Nanobody variants against a DUF4160 domain-containing protein

The target is a DUF4160 domain-containing protein from Hyphomicrobiales.

Target sequence: MPEIVRLNQCRICIYPGDHVPPHFHVRGPGWTASIQIGSFQVLKGSGPKSALEEAIRWARMPANLHRLCDEWRRLNERD

Starting nanobody (VHH), numbered sequentially along the chain, as is the target: QVQLQESGGGLVQAGGSLRLSCTTSGFTFNVYFMSWFRQAPGEEREFVGEILVLAGSTRYADSVKGRFTISRDNAKNTFYLQMNSLKTEDTAVYYCARLDLARARRKGLRSYDPWGQGTQVTVSS

Predicted starting complex, target first:
């Protein structure tokens, strides 16, 4: 499983072969949501507001955002 | 439409410094990297470094770490490559290029669009 990080309320994943726009998945007990990288808008799904806020706060830090973008590029490159 | 123009190349003695500029126009809001590549005669283009525009964070090829620094000036739509402690091995044509993550679904150099025209850097001993 391409898990990037585990946070207090959720975990963040990027999957290979996923559809544009670039996004990451936030997962918790019984729920999942996808969030667009950059805008941080929820594209699909839902989750507890506090958990989604925790994920976005982590993702906005420059080093973490770089890691998410780099993983998206690596896992979604094609021949 | 997005256009890139490099400038600042020239002749410099080994050990010296040079700053390249990449002026951009037609940029739209998106998640992208701006990258510097170089090409010596008879060689393929090689990665030098990149900046993730949204975050401002950078990454460099091992051959230039500690000597080269990428920075940006958003007000001028310009990215820079500061080259210090230059070596004769750094002699090349230097290119800037954009990688848009919404469009970066190809491997290697094919994922970059557009490219600048290049600027010559010559390091003499």
């Amino acid at each position: 499983m391409p898990e990037i990080v585990r946070l207090n309320q959720c975990r963040i994943c990027i999957y290979p072969g996923d559809h544009v726009p670039p996004h990451f998945h936030v997962r918790g007990p019984g729920w999942t949501a996808s969030i667009q990288i950059g805008s941080f808008q929820v594209l699909k799904g839902s989750g507890p507001k506090s958990a989604l806020e925790e994920a976005i706060r982590w993702a906005r830090m420059p080093a973490n955002l770089h890691r998410l973008c780099d993983e998206w590029r690596r896992l979604n490159e094609r021949d | 439409q997005v256009q890139l123009q490099e400038s600042g190349g020239g002749l410099v003695q080994a050990g010296g410094s040079l700053r390249l500029s990449c002026t951009t126009s037609g940029f739209t809001f998106n998640v992208y990297f701006m990258s510097w590549f170089r090409q010596a005669p008879g060689e393929e283009r090689e990665f030098v470094g990149e900046i993730l525009v949204l975050a401002g964070s950078t990454r460099y090829a091992d051959s230039v770490k500690g000597r080269f620094t990428i920075s940006r000036d958003n007000a001028k739509n310009t990215f820079y490559l500061q080259m210090n402690s230059l070596k004769t091995e750094d002699t090349a044509v230097y290119y800037c290029a954009r990688l848009d993550l919404a469009r970066a679904r190809r491997k290697g150099l094919r994922s970059y669009d557009p490219w600048g025209q290049g600027t010559q850097v010559t390091v003499s001993s």

All structures and effects on binding described here are computed predictions rather than laboratory measurements.

Mutant 1. R106K, in CDR3 of the starting design, is expected to weaken binding greatly. Binder R106 only grazes target E77 and R78, and with lysine the complex cannot be modelled reliably. The positive charge is preserved, and such light contacts do not explain so large a drop. The starting design remains the running best.

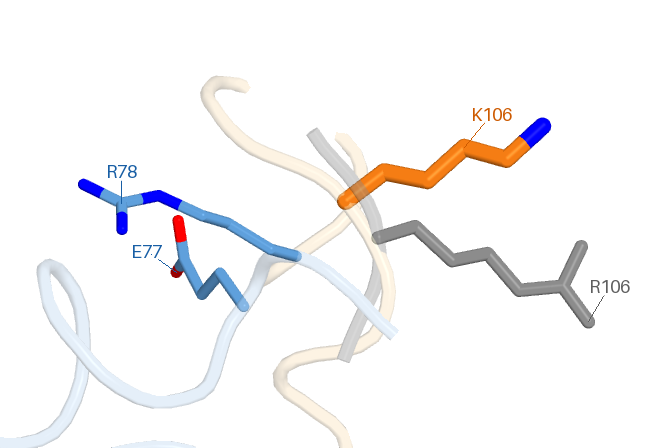
R106K beside target E77 and R78, with the old side chain in gray, the new one in orange and target residues in blue. Here and below, any dashes link polar atoms that lie close in one sampled model; only those that persist from model to model count as bonds in the text.

Mutant 2. The thing to know about Y112T, in CDR3, is that it weakens the predicted interaction with the target. The tyrosine just reaches target R73, while the shorter threonine makes no lasting contact. The binder also shifts, so that V31, F33 and L54 lose their packing against target I37, H66 and L65, respectively. The ring may therefore help set the binding orientation. Y112 stays.

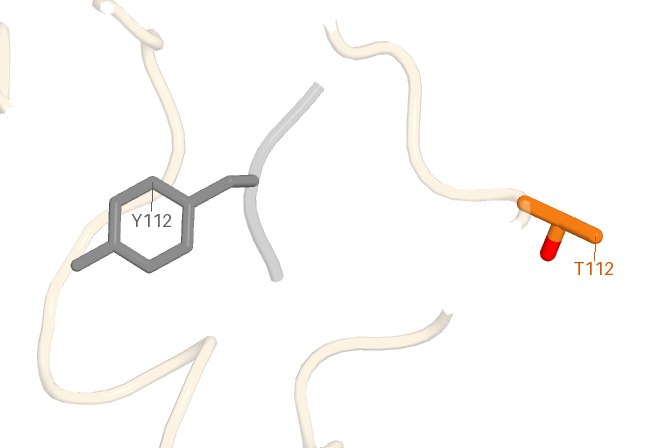
Y112T, with the old binder overlaid on the new pose and no target residue near enough to draw.

Mutant 3. The A102S variant's predicted engagement with the target intensifies. In CDR3, alanine rests against target P22, whereas serine brushes both V20 and P22. Further along the loop, binder R106 gains packing against target D79. The small polar side chain may let the loop settle more comfortably, though its own light contacts do not establish the cause. A102S is carried forward in the new running best.

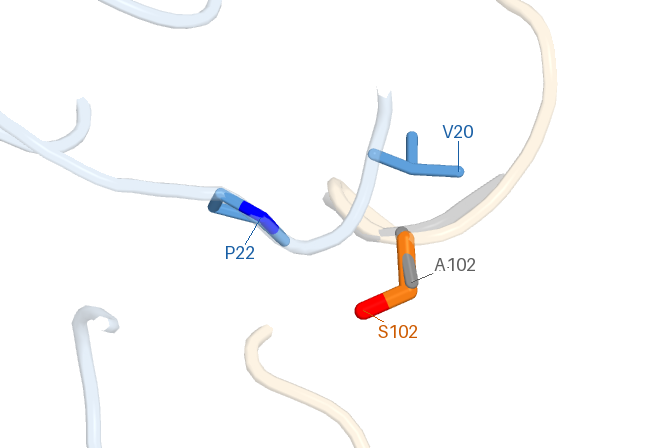
A102S with target V20 and P22.

Mutant 4. In simulations of the complex, the L54Q variant is predicted to bind less favorably than the running best. This CDR2 leucine lies against target L65, while glutamine finds no stable partner. Binder G108 gains a backbone hydrogen bond to target E77, but binder E50 and R106 lose their packing against target H66 and D79. A polar amide is probably a poor replacement in a hydrophobic pairing of two leucines, and L54 is retained.

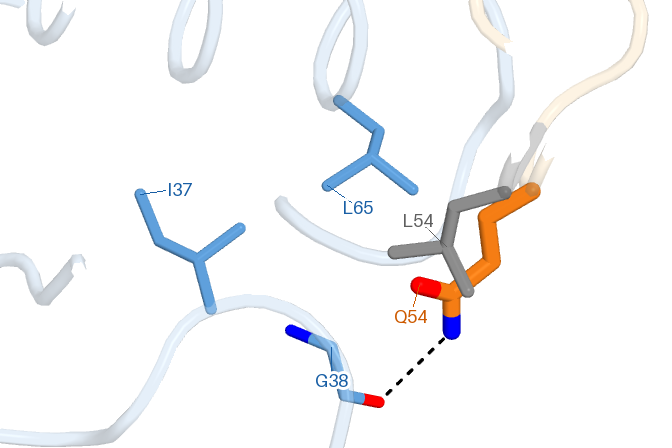
L54Q with target I37, G38 and L65.

Mutant 5. L101I, in CDR3, is expected to weaken binding sharply. Leucine nestles among target P22, C69, W72 and R73, and the isoleucine mutant yields no dependable binding pose. The two residues are alike in size and hydrophobicity, but isoleucine branches nearer the backbone, which suggests that this site is sensitive to shape. The running best keeps leucine.

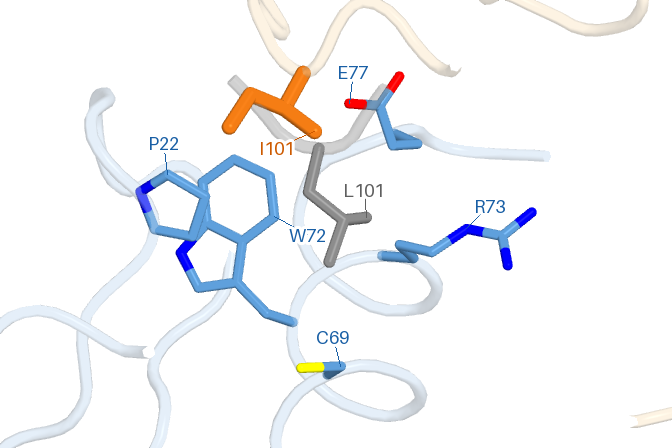
L101I among target P22, C69, W72, R73 and E77.

Mutant 6. The thing to know about A55G is that it leaves the predicted interaction about the same. The CDR2 alanine sits against target P62 and L65, while glycine only skims P62, and binder R106 loses its packing against target D79. The methyl group appears to contribute little. With no clear gain, the substitution is not carried forward.

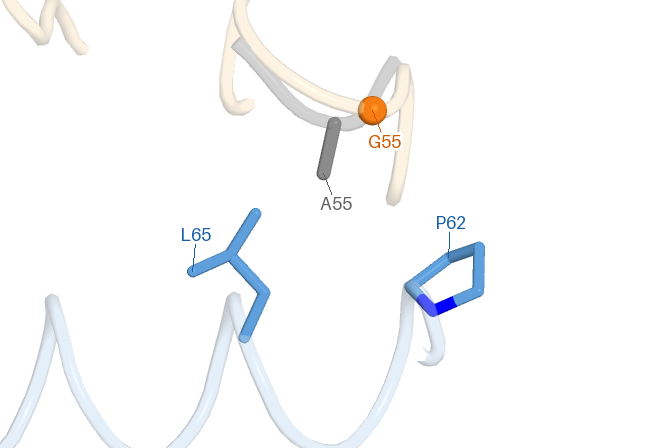
A55G next to target P62 and L65.

Mutant 7. The L99Y variant's engagement with the target is predicted to intensify. Both side chains at this CDR3 position lie against target R73, but an aromatic ring offers a flat face that can suit arginine's charged guanidinium group. Nearby, binder L101 gives up packing against R73 and gains a backbone hydrogen bond to target W72. These changes apparently outweigh the lost packing of binder E50 and R106 against target H66 and D79. L99Y joins A102S in the running best.

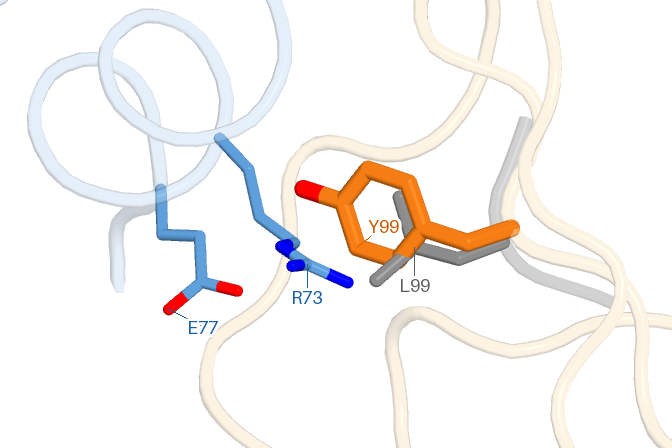
L99Y with target R73 and E77.

Mutant 8. In simulations, the S57R variant is predicted to bind far less favorably than the running best. Serine, in CDR2, fits against target P62 and H66 and hydrogen bonds to H66. Arginine keeps these contacts and adds target A63, but two hydrogen bonds disappear elsewhere, from binder E50 to target H66 and from binder Y112 to target R73. The bulky, charged side chain may disturb the surrounding polar network by more than its added contact is worth. S57 stays.

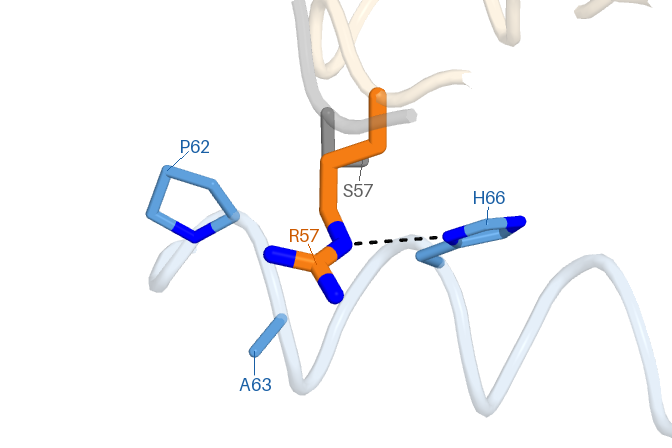
S57R with target P62, A63 and H66.

Mutant 9. A55P is expected to weaken binding substantially. Proline keeps alanine's contact with target P62 but loses L65. Binder V31 and L54 also come away from target I37 and L65, and binder L101 loses its backbone hydrogen bond to target W72. Since glycine is tolerated here, the likelier problem is that proline's rigid ring distorts the CDR2 turn. Alanine is retained.

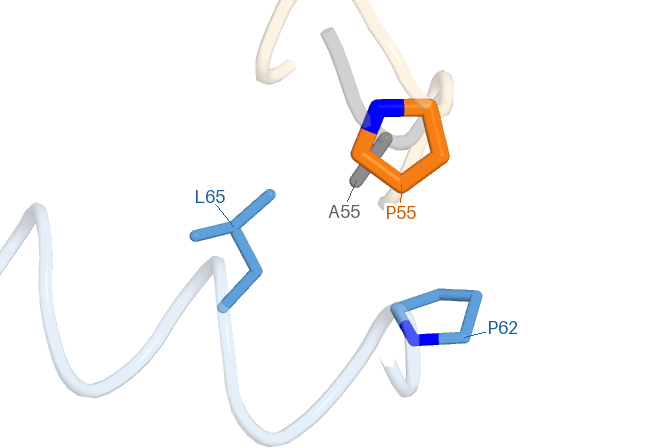
A55P next to target P62 and L65.

Mutant 10. The thing to know about R106K, now made on the design carrying A102S and L99Y, is that it leaves the predicted interaction essentially unchanged. Arginine and lysine both make only glancing contact with target E77 and R78. The contrast with mutant 1 suggests that a substitution's effect can depend on the rest of the loop, although these contacts do not show how. The running best keeps R106.

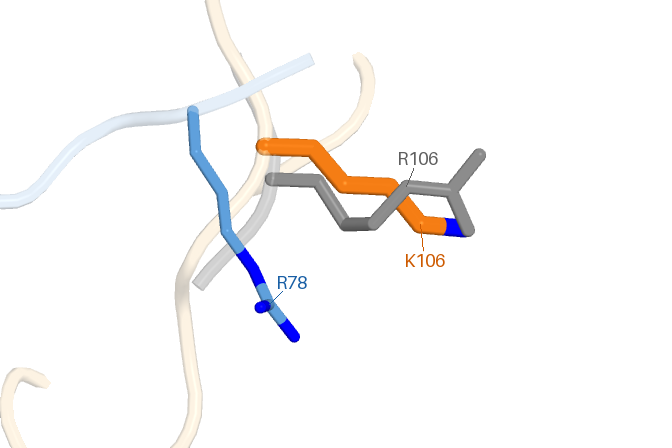
R106K beside target R78.

Mutant 11. The F33Q variant's predicted engagement with the target fades sharply. This CDR1 phenylalanine spans target H66, C69 and R73, which lie on successive turns of a helix. With glutamine, the binder cannot be placed on the target with confidence. A flexible polar side chain presumably cannot replace the ring's broad nonpolar surface, and the substitution is dropped.

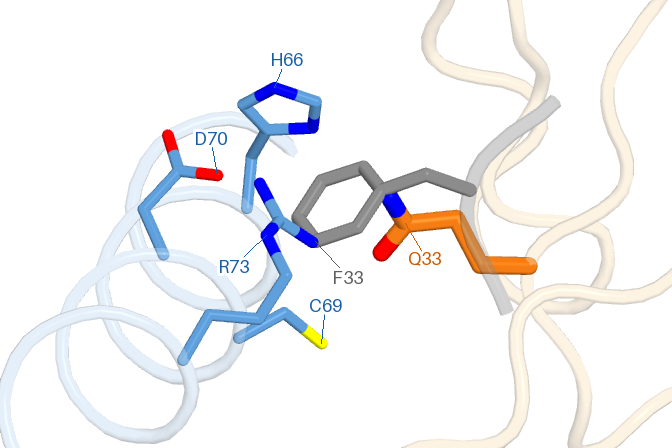
F33Q with target H66, C69, D70 and R73.

Mutant 12. In the modelled complex, the V31T variant is predicted to bind less favorably than the running best. Valine, in CDR1, presses against target I37, whereas threonine only brushes I37 and C69. Binder L54 gains contact with target G38, which does not make up the difference. Threonine has nearly the same shape with a hydroxyl in place of a methyl, so the result points to a preference for nonpolar surface beside I37. V31 stays.

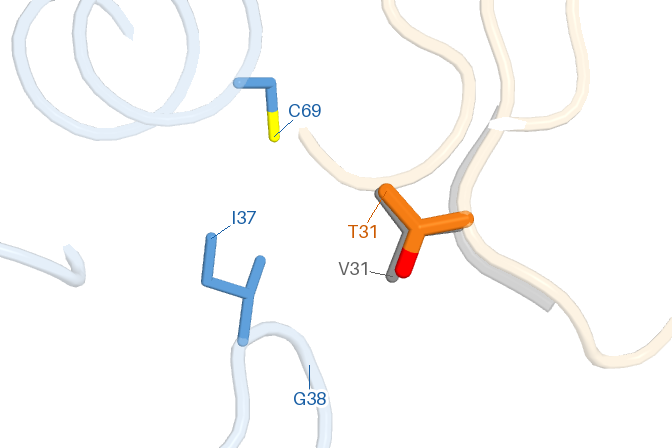
V31T with target I37, G38 and C69.

Mutant 13. S111R, in CDR3, is expected to weaken binding. Serine has no persistent target contact, while arginine forms salt bridges with target E77 and D79. Binder L101, S102 and A104 also gain packing against target R73, P22 and N76. However, binder S57 leaves target P62, and the hydrogen bonds from binder E50 and Y112 to target H66 and R73 are lost, as with S57R. Those interactions may matter more than the new salt bridges, which must also repay the cost of stripping water from charged groups. Serine is retained.

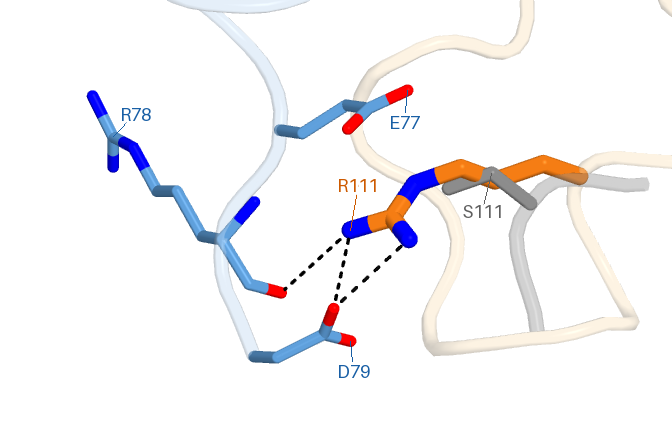
S111R with target E77, R78 and D79.

Mutant 14. The thing to know about F33D is that it greatly weakens the predicted interaction. The ring that covers target H66, C69 and R73 is removed, and no reliable pose emerges. Aspartate could in principle pair with R73, but it offers little packing surface and would bring a negative charge near target D70. As with glutamine, loss of the ring is the simplest explanation. F33 stays.

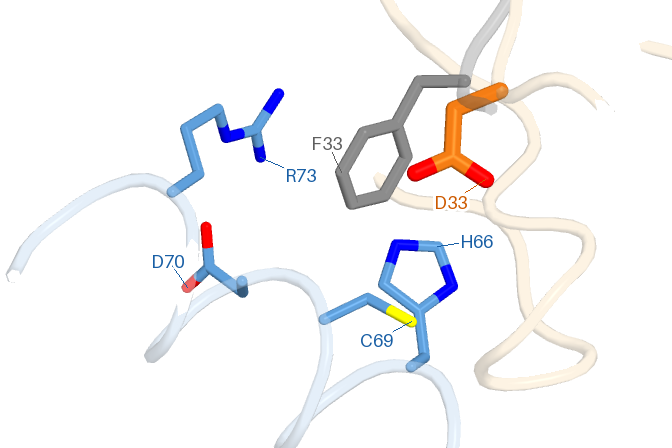
F33D, with the variant overlaid on the earlier design's pose beside target H66, C69, D70 and R73.

Mutant 15. The Y99F variant's engagement with the target is predicted to fade. Both rings lie against target R73, so the contacts do not explain the difference. Because the substitution removes only the hydroxyl, an aromatic ring alone seems insufficient for the full benefit of tyrosine. The hydroxyl may suit the polar surroundings of target R73 and E77. The running best keeps Y99.

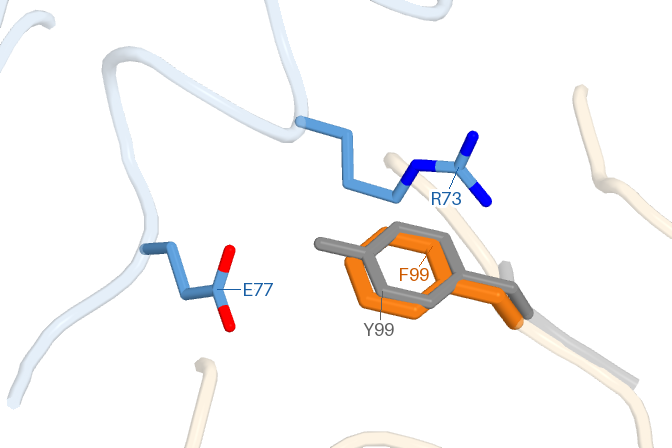
Y99F with target R73 and E77.

Mutant 16. In simulations, the L52E variant is predicted to bind much less favorably than the running best. The CDR2 leucine covers target L65, H66 and C69. Glutamate keeps H66 and C69 but loses L65, while binder E50 gains packing against H66. Placing a carboxylate on this largely nonpolar patch is probably costly, because it gives up water without finding a salt bridge. The substitution is not kept.

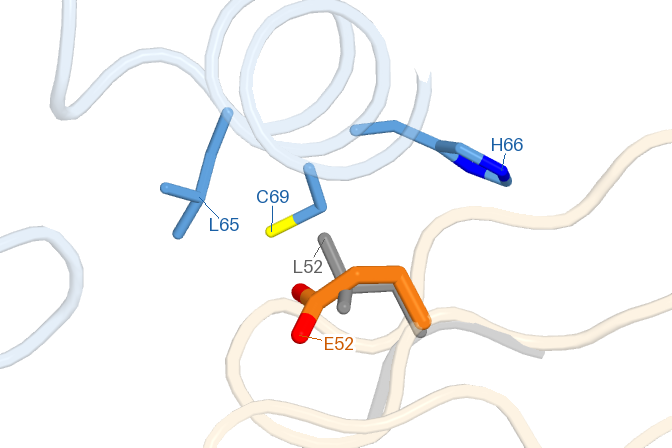
L52E with target L65, H66 and C69.

Mutant 17. F33K is expected to weaken binding severely. Phenylalanine lies across target H66, C69 and R73, whereas the lysine mutant has no trustworthy placement. Repulsion from R73 is possible, but neutral, negative and positive replacements all fare similarly, which suggests that the missing hydrophobic ring matters more than the charge. Phenylalanine is retained.

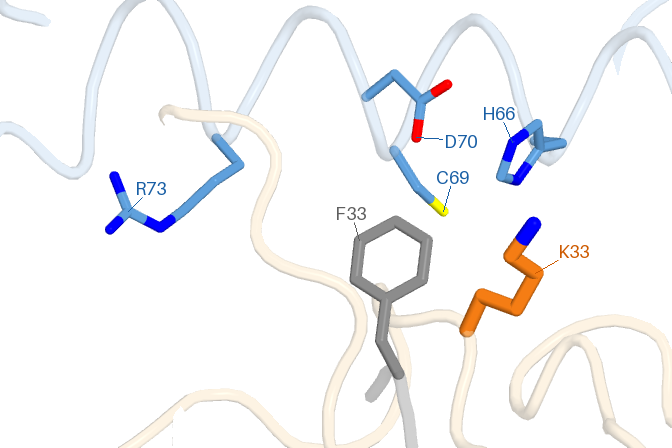
F33K with target H66, C69, D70 and R73.

Mutant 18. The thing to know about N30G, in CDR1, is that it strengthens the predicted interaction with the target. Neither residue makes a sustained target contact, and the only gain is packing between binder E50 and target H66. The effect is presumably indirect: glycine allows a wider range of backbone angles and may help the loop present V31 and F33. N30G joins A102S and L99Y in the running best.

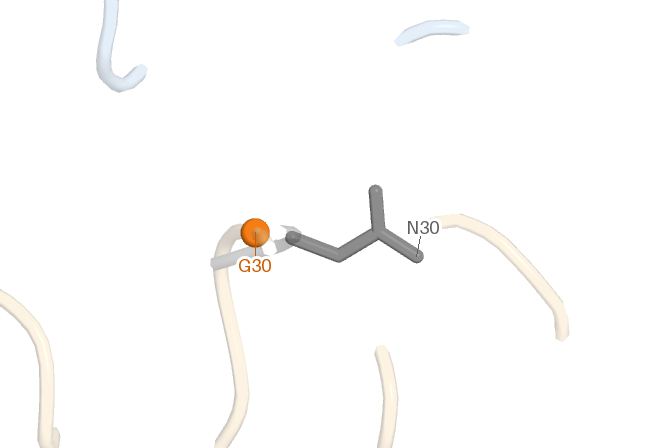
N30G, with no target residue close enough to be shown.

Mutant 19. The E50Y variant's predicted engagement with the target fades steeply. Glutamate, in CDR2, forms a salt bridge with target R73 and both packs against and hydrogen bonds to H66, although it sits near the like charge of target D70. Tyrosine instead hydrogen bonds to D70 and rests against R73. Binder F33, L52 and S57 also lose their packing against target H66, L65 and P62, respectively. Relieving the repulsion apparently cannot pay for the lost salt bridge and H66 contacts, and the larger ring may displace its neighbors. E50 stays.

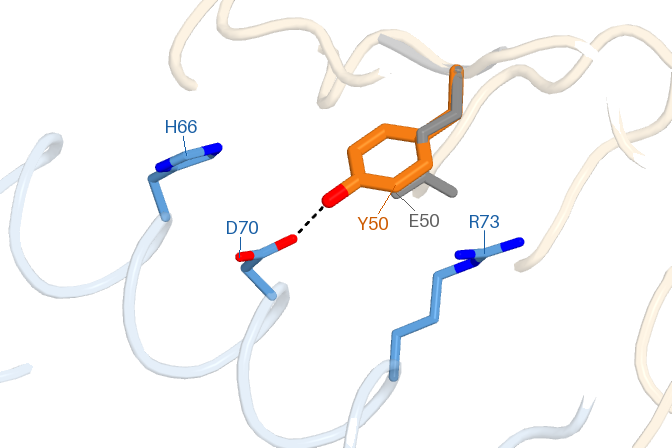
E50Y, with the old binder overlaid on the new pose beside target H66, D70 and R73.

The best design overall carries N30G, L99Y and A102S, and it is predicted to bind far better than the starting design.

Final sequence: QVQLQESGGGLVQAGGSLRLSCTTSGFTFGVYFMSWFRQAPGEEREFVGEILVLAGSTRYADSVKGRFTISRDNAKNTFYLQMNSLKTEDTAVYYCARYDLSRARRKGLRSYDPWGQGTQVTVSS

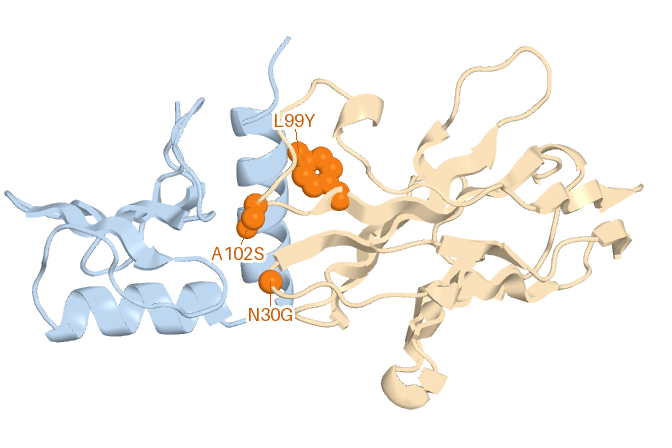
The whole final complex, with the target in pale blue, the binder in pale orange and the side chains that differ from the start as orange spheres.

Against this target, the predictions favor a binder that lays nonpolar side chains along the helical surface formed by target L65, H66, C69, W72 and R73. That surface is best served by an aromatic ring at binder position 33 and leucines at 52, 54 and 101, with V31 covering target I37 alongside. Polar or charged replacements tried at 31, 33, 52 and 54 all lower predicted binding, and at 101 even isoleucine is disfavored.

Around this core, the predictions favor polar contacts with target H66, D70 and R73. Binder E50 links H66 and R73, the small S57 hydrogen bonds to H66, R59 forms a salt bridge with D70, and Y112 hydrogen bonds to R73. Tyrosine is preferred over leucine or phenylalanine at binder position 99, against R73, and serine over alanine at 102, near target P22. Binder R105 pairs its backbone with that of target R78, while binder K107 rests against R78 and D79.

In the loops, the predictions favor glycine at binder position 30 and accept alanine or glycine at 55, but not proline. They also weigh against arginine at 57 or 111 and tyrosine at 50, larger side chains that each make new contacts while disrupting existing ones around target H66 and R73.